# Fitting a nanobody to a STAS-like domain

The surface this nanobody covers is made of several beta strands, an adjoining helical stretch and nearby loops, with small hydrophobic side chains lying among polar and charged ones. It belongs to a STAS-like domain-containing protein from Burkholderia. All structures and outcomes here are a prediction model's reading of the interface, and none was measured in a lab.

Target sequence: MVIRALDLVAQCYSNADGQKVYEAIVRLLSKGEPVVVSFDGVDAVPSSFVNSAFIALLEKFPFDRVKQLLSFRQTTPQINEMIRSRFAFEAERRARSH

Starting nanobody: QVQLQESGGGLVQPGGSLRLSCAASGSITSNDHAGWYRQAPGKQREPVAISQPFGITNYAEPVKGRFTISRDNAQNKVYLQMNSLKPEDTAVYYCWLVREGERELSWGQGTQVTVSS

Predicted starting complex, target first:
């Protein structure tokens, strides 16, 4: 399933914006469906959006499953770095919790 | 939408190898997403491997180190090299593809892999 973020929200900014994207993704991931999120029309996203949209998935799914099912397209360098850094931080936190 | 056809499945002994092929009816580029899923009898379909743009790959934990996804964009094919096969790898294997600009994934019909002594 390809999900265009701006089909679900007016902008990719707040925690509430991210939660709407999360709700669409979580349903599909629960069915085991691959999800490609499109950021067409979006120049940048803050950590609040990324946390509520994508990092929150780790509450329901192993990191390995999220990496297998969730991918992105039509991103900017800022969007790529924000997503990468938030997942990297969460992976380090999980490793330290051993 | 692009049409996909898997091949290369079959019966193999534990420890053996198979190479699955997925032929696409249209062009594949470095901007496209592709992957392999499998479904064992009585189970939900599960992800096996994904090939993201520009050579980024990820694998399901049970197959890491044993399976390799690749593609040949010039021949419009996606591959799954399966080594050190185990009975729990027995499943129907499906390829999927979404090309840049498409809004829906294309799925193949599947190829059976049976790992049994």
């Amino acid at each position: 399933m390809v999900i265009r973020a701006l089909d679900l929200v007016a902008q990719c900014y707040s925690n509430a914006d991210g939660q709407k994207v999360y709700e669409a993704i979580v349903r599909l991931l629960s069915k085991g469906e691959p999800v490609v999120v499109s950021f067409d029309g979006v120049d940048a996203v803050p950590s609040s959006f990324v946390n509520s949209a994508f990092i929150a998935l780790l509450e329901k799914f192993p990191f390995d499953r999220v990496k297998q099912l969730l991918s992105f397209r039509q991103t900017t360098p800022q969007i790529n770095e924000m997503i990468r850094s938030r997942f990297a931080f969460e992976a380090e936190r999980r490793a330290r919790s051993h | 939408q692009v049409q996909l056809q898997e091949s290369g499945g079959g019966l193999v002994q534990p420890g053996g190898s198979l190479r699955l092929s997925c032929a696409a009816s249209g062009s594949i580029t470095s901007n496209d997403h592709a992957g392999w899923y499998r479904q064992a009898p009585g189970k939900q379909r599960e992800p096996v491997a994904i090939s993201q743009p520009f050579g980024i790959t990820n694998y399901a934990e049970p197959v890491k180190g044993r399976f390799t996804i690749s593609r040949d964009n010039a021949q419009n094919k996606v591959y799954l090299q399966m080594n050190s096969l185990k009975p729990e790898d027995t499943a129907v294997y499906y390829c999927w593809l979404v090309r840049e600009g498409e809004r829906e994934l294309s799925w193949g019909q599947g190829t059976q892999v049976t790992v049994s002594s």

Residues are numbered sequentially along each chain, without an antibody numbering scheme. At the start, the binder's CDR2 loop and nearby framework meet the target's helical residues D64, K67, Q68 and L69. CDR1 reaches target V36 and S71, while CDR3 touches target M1, D7, P34 and R73. Each mutant makes swaps in the best design so far and is compared with it.

## CDR3 at the strands, CDR2 at the helix

The first mutant swaps E to Q at position 100 and E to H at position 102. Binder E100 only grazes target R73, while E102 hydrogen-bonds to it through the backbone. The pair is predicted to be damaging, and the starting design stays. The model cannot place the mutant with confidence, so its contacts are unknown. Removing negative charges near an arginine may be the cost.

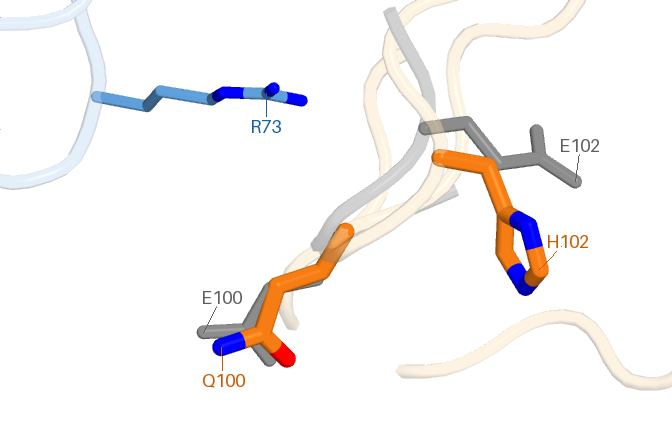
E to H at position 102 and E to Q at position 100 near target R73, overlaid on the earlier pose, with old side chains gray, new ones orange and target residues blue. Dashes in these pictures mark polar contacts in a single prediction; the discussion ignores those that don't recur across predictions.

Next come I to H at position 50 and E to Q at position 102. Binder I50 rests against target Q68, and E102 has its backbone bond to target R73. By the model, this mutant is less likely to bind, and it is dropped. No reliable pose emerges. Glutamine could in principle keep a backbone bond, but the lost charge or the more polar ring at 50 could matter.

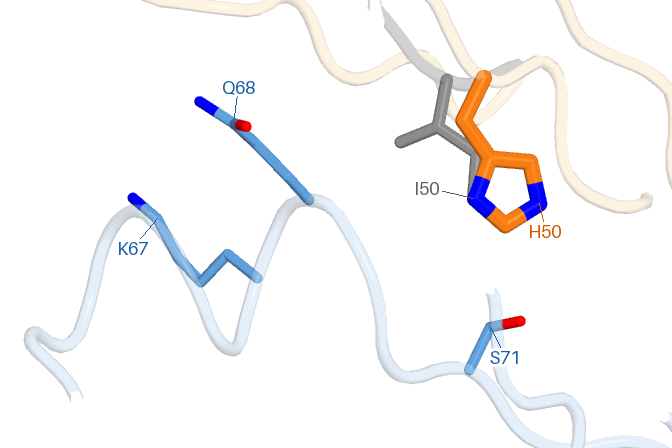
I to H at position 50, with target K67, Q68 and S71.

N to D at position 31 is paired with L to D at position 105. Binder N31 has no consistent partner, whereas L105 lies against target M1 and P34. The swaps are predicted to be deleterious and are not kept. The binder's placement becomes uncertain, plausibly because aspartate is costly to strip of water beside nonpolar methionine and proline.

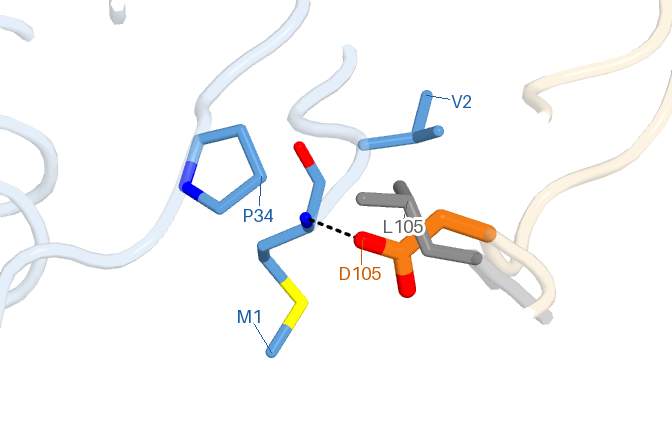
L to D at position 105, with target M1, V2 and P34.

Another mutant carries N to R at position 58 and R to I at position 103. Binder N58 touches target K67 and bonds through its backbone to Q68, and binder R103 forms a salt bridge with target D7. The model rates binding as less likely, so the start stands. No dependable pose is found. Isoleucine cannot make a salt bridge, and the new arginine might repel target K67.

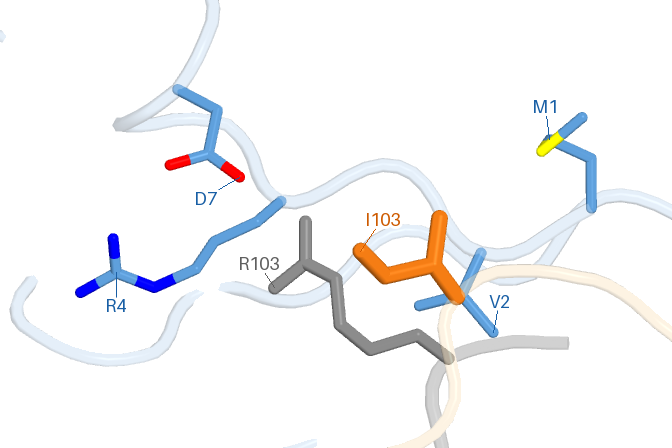
R to I at position 103, with target M1, V2, R4 and D7.

R to L at position 99 and G to D at position 101 alter residues that merely brush target R73. Together they are predicted to be damaging, and the mutant is set aside. It has no clear pose, and such faint original contacts do not explain the loss.

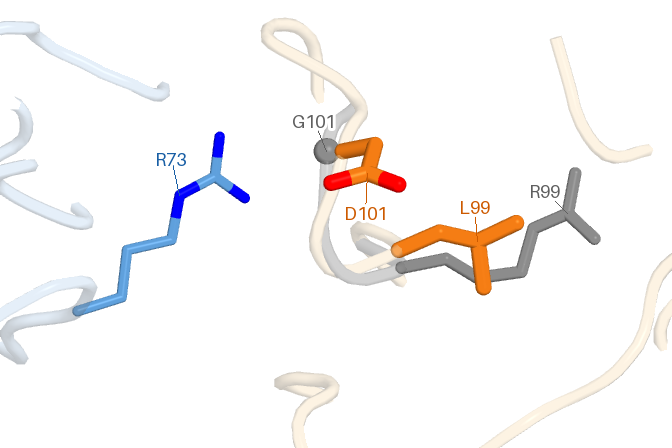
R to L at position 99 and G to D at position 101, near target R73.

E to D at position 100 shortens a residue that skims target R73, and L to P at position 105 replaces the leucine on target M1 and P34. This mutant is less likely to bind, by the model, and is discarded. Its position is unresolved. Proline has less reach than leucine and restricts the backbone, so it may disturb both packing and loop shape.

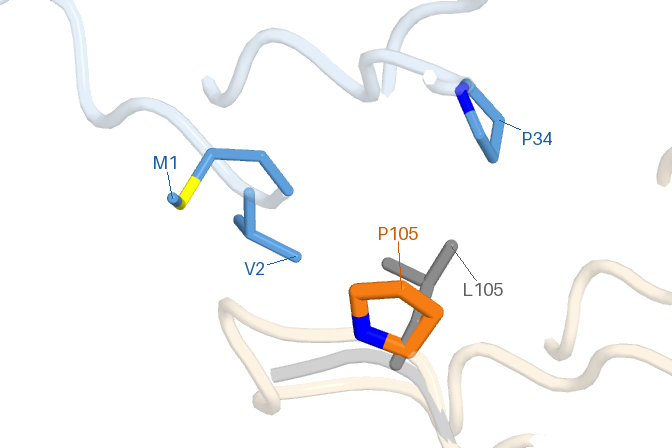
L to P at position 105, overlaid on the earlier pose, with target M1, V2 and P34.

I to Y at position 50 comes with R to I at position 103, changing the residues that pack against target Q68 and pair with target D7. The prediction is deleterious, and neither swap stays. With no trustworthy pose, crowding by tyrosine and loss of the salt bridge both remain possible causes.

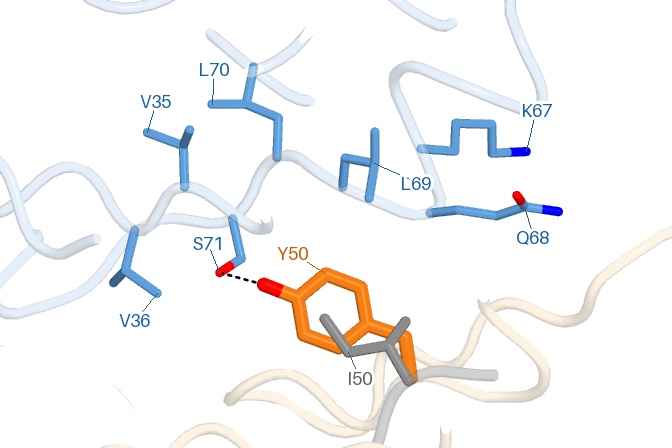
I to Y at position 50, with target V35, V36 and K67 through S71.

R to K at position 99 and G to A at position 101 are conservative swaps at residues in light contact with target R73. They are predicted to be damaging and are left behind. The model settles on no pose. Charge is unchanged, so the loop may depend on arginine's shape or glycine's flexibility, though the contacts cannot say.

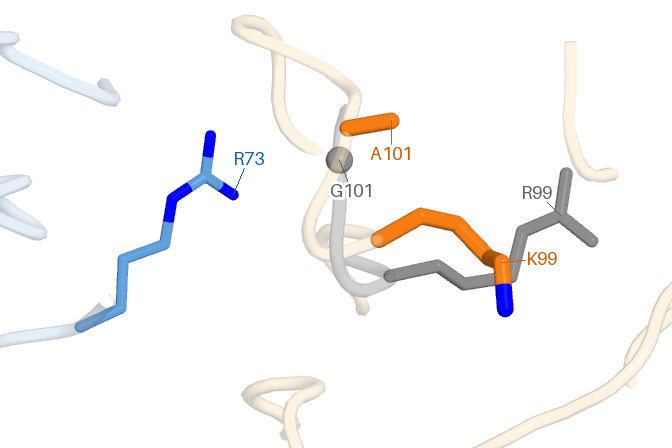
R to K at position 99 and G to A at position 101, near target R73.

R to G at position 99 and E to D at position 100 also affect the fringe of the contact with target R73. Binding is again less likely, by the model, and the start is retained. No convincing pose forms. Glycine might loosen the loop, but the shorter acid could contribute too.

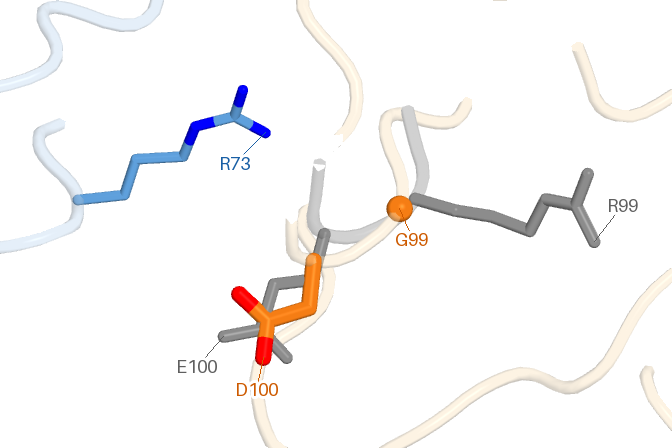
R to G at position 99 and E to D at position 100, near target R73.

N to Y at position 58 joins E to I at position 102. Binder N58 contacts target K67 and Q68, and binder E102 bonds to target R73. The combination is predicted to be deleterious and is dropped. The complex is poorly defined, perhaps because greasier side chains suit these polar neighbors badly.

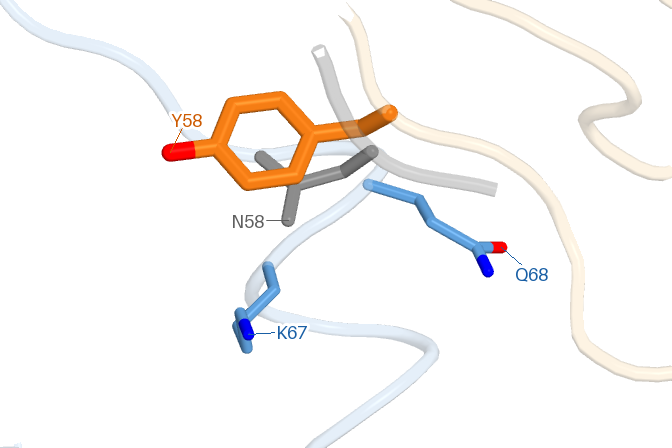
N to Y at position 58, with target K67 and Q68.

## Around the target's N-terminal strand

I to L at position 50 and L to M at position 105 exchange one hydrophobic residue for another against target Q68 and against target M1 and P34. The mutant is predicted to be neutral, so the starting design remains the best design so far. Binder M105 keeps the same partners, L50 only grazes target K67 and Q68, and binder E61 loses its backbone bond to target D64. A flexible nonpolar side chain seems sufficient at 105.

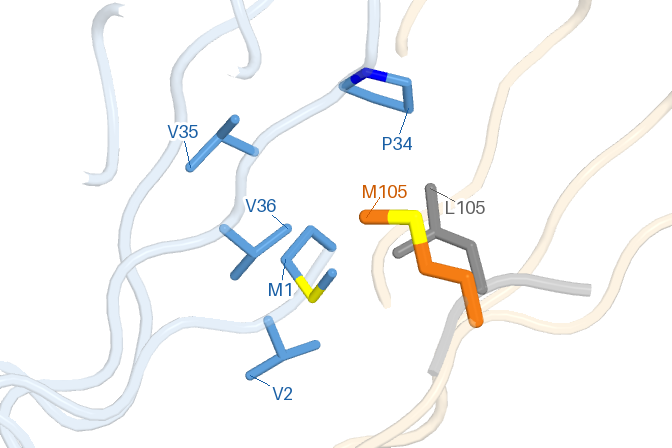
L to M at position 105, with target M1, V2, P34, V35 and V36.

The next mutant combines G to D at position 101 with R to W at position 103. The glycine brushes target R73, and the arginine makes the salt bridge to target D7. This pair is predicted to be advantageous, and the mutant becomes the best design so far.

Binder W103 lies against target V2, R4 and S38, while D101 has no steady contact. Binder E100 gains a backbone bond to target R73, and binder E61 loses its bond to target D64. The broad tryptophan ring, able to cover a valine and the flank of an arginine, probably repays the lost salt bridge, although the swaps are not tested separately. Glycine at 101 is evidently not essential.

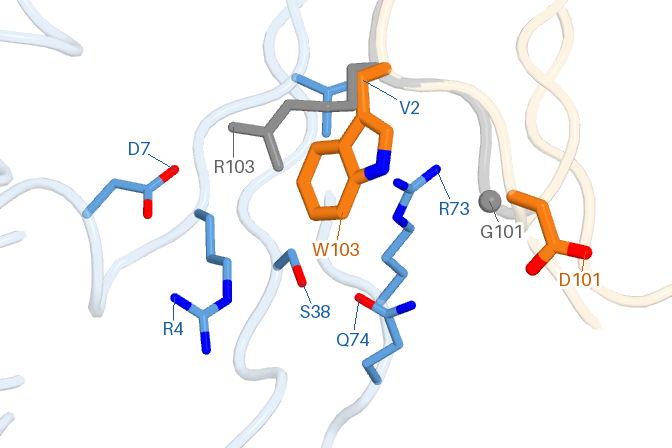
R to W at position 103 and G to D at position 101, with target V2, R4, D7, S38, R73 and Q74.

On this new background come H to D at position 33 and R to L at position 99. Binder H33 touches target V36 and hydrogen-bonds to S71 and the backbone of F72. The backbone of binder R99 now bonds to target R73. The mutant is far less likely to bind, by the model, and is rejected. It cannot be placed reliably. Aspartate is probably a poor neighbor for valine, though leucine at 99 also appeared in an earlier loss.

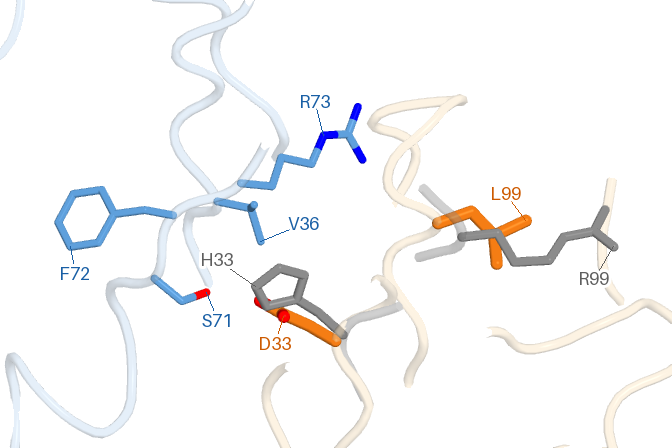
H to D at position 33 and R to L at position 99, overlaid on the earlier pose, with target V36, S71, F72 and R73.

R to L at position 99 is then paired with W to E at position 103, changing the residue bonded to target R73 and the ring over target V2, R4 and S38. The result is predicted to be severely damaging, and both swaps are discarded. No firm pose appears. Glutamate might attract target R4, but it presumably cannot replace the ring's packing surface, and position 99 may share the blame.

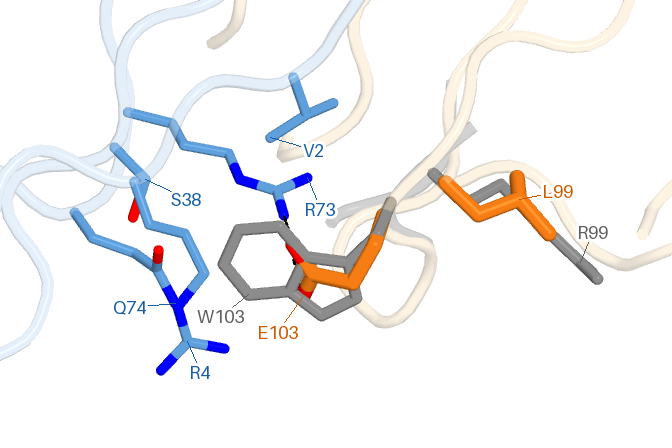
W to E at position 103 and R to L at position 99, with target V2, R4, S38, R73 and Q74.

Y to D at position 59 accompanies L to N at position 105. Binder Y59 has only slight contact with target Q68, while L105 still sits on target M1 and P34. The model predicts a strongly deleterious effect, and the mutant is dropped. Its pose is uncertain. The loss fits a need for nonpolar character at 105, though removing the tyrosine could also unsettle CDR2.

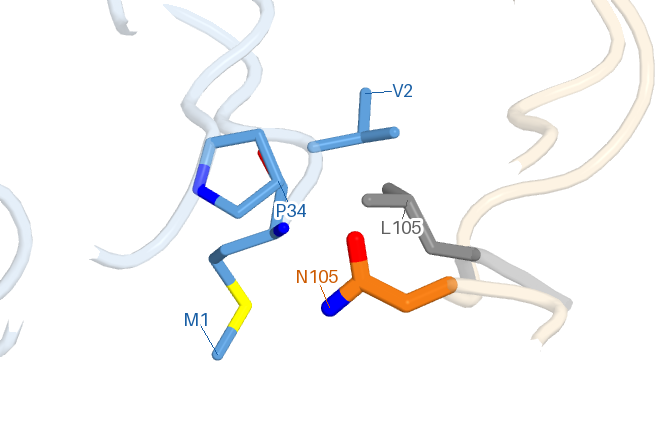
L to N at position 105, overlaid on the earlier pose, with target M1, V2 and P34.

## Target S71 and the neighboring strands

H to I at position 33 and Q to H at position 52 both face target S71. Binder H33 hydrogen-bonds to that serine and the target F72 backbone while touching V36, and binder Q52 simply rests against the serine. This mutant is predicted to be highly beneficial, and both swaps are carried forward.

Binder I33 packs against target V36 and S71. Binder H52 now hydrogen-bonds to S71 and to the backbone of target K67, while still leaning on the serine. The swaps appear complementary, with isoleucine offering valine a nonpolar partner as the new histidine takes over hydrogen bonding. Neither can be credited alone.

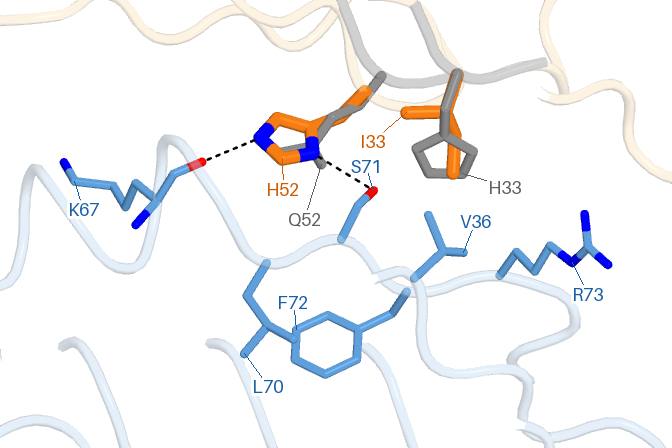
H to I at position 33 and Q to H at position 52, with target V36, K67 and L70 through R73.

H to Y at position 52 and L to R at position 105 replace the histidine bonded to target K67 and S71 and the leucine on target M1 and P34. By the model, binding becomes much less likely, so neither is kept. There is no credible pose to inspect. Tyrosine may be too long to reproduce histidine's bonds, and arginine brings charge to a nonpolar patch.

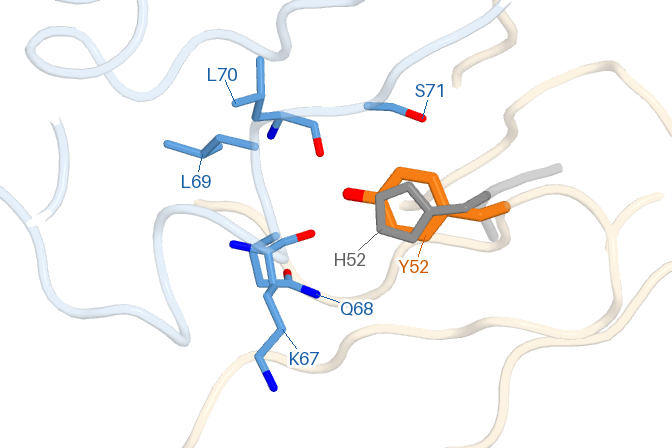
H to Y at position 52, overlaid on the earlier pose, with target K67 through S71.

E to D at position 100 is combined with W to T at position 103. Binder E100 bonds through its backbone to target R73, and W103 covers target V2, R4 and S38. The pair is predicted to be very damaging and is not adopted. Binder D100 keeps the backbone bond, but T103 scarcely reaches target V2. Lost ring packing is the likeliest cause, although every mutant with aspartate at 100 has fared worse.

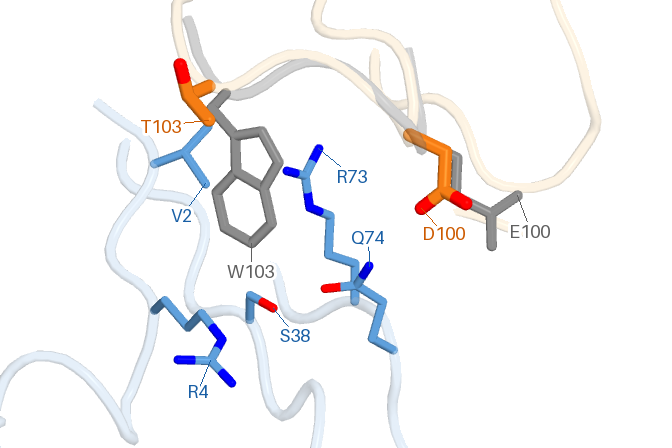
W to T at position 103 and E to D at position 100, with target V2, R4, S38, R73 and Q74.

## The whole interface

The best design overall carries H to I at position 33, Q to H at position 52, G to D at position 101 and R to W at position 103. By the model, it is far more likely to bind than the start, though confidence in its interface is only moderate.

Final nanobody: QVQLQESGGGLVQPGGSLRLSCAASGSITSNDIAGWYRQAPGKQREPVAISHPFGITNYAEPVKGRFTISRDNAQNKVYLQMNSLKPEDTAVYYCWLVREDEWELSWGQGTQVTVSS

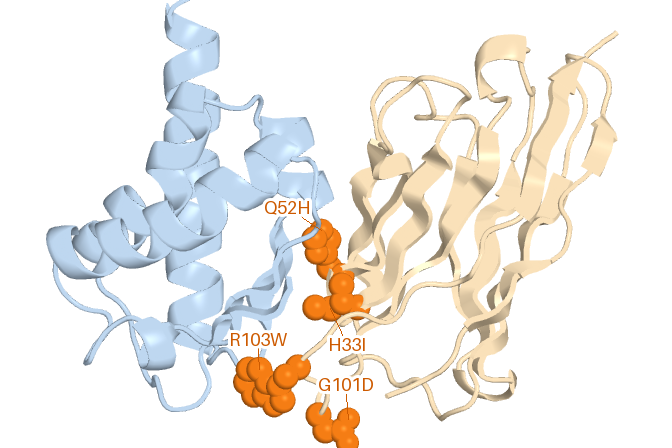
The final complex, with the target pale blue, the binder pale orange and side chains that differ from the start as orange spheres.

The predictions favor a large aromatic at binder position 103, over target V2, R4 and S38, and leucine or methionine at 105, against target M1 and P34. Around target V36 and S71, they favor nonpolar isoleucine at 33 together with hydrogen-bonding histidine at 52.

At the target's helical stretch, the modelled binder does best with an aliphatic residue at 50 and asparagine at 58, and its K64 forms a salt bridge with target D64. Binder Y37, W96 and W107, never varied, gather around target P34. Binder R99, E100 and E102 hold target R73 through their backbones, yet every mutant that changes them is predicted to be worse, so their side chains should not be assumed free to vary.

Because the swaps come in pairs, single-position warnings are inferences. Still, the predictions argue against charged or polar residues or proline at 105, small or acidic residues at 103, aspartate at 33, rings at 50 and bulkier side chains at 52 or 58.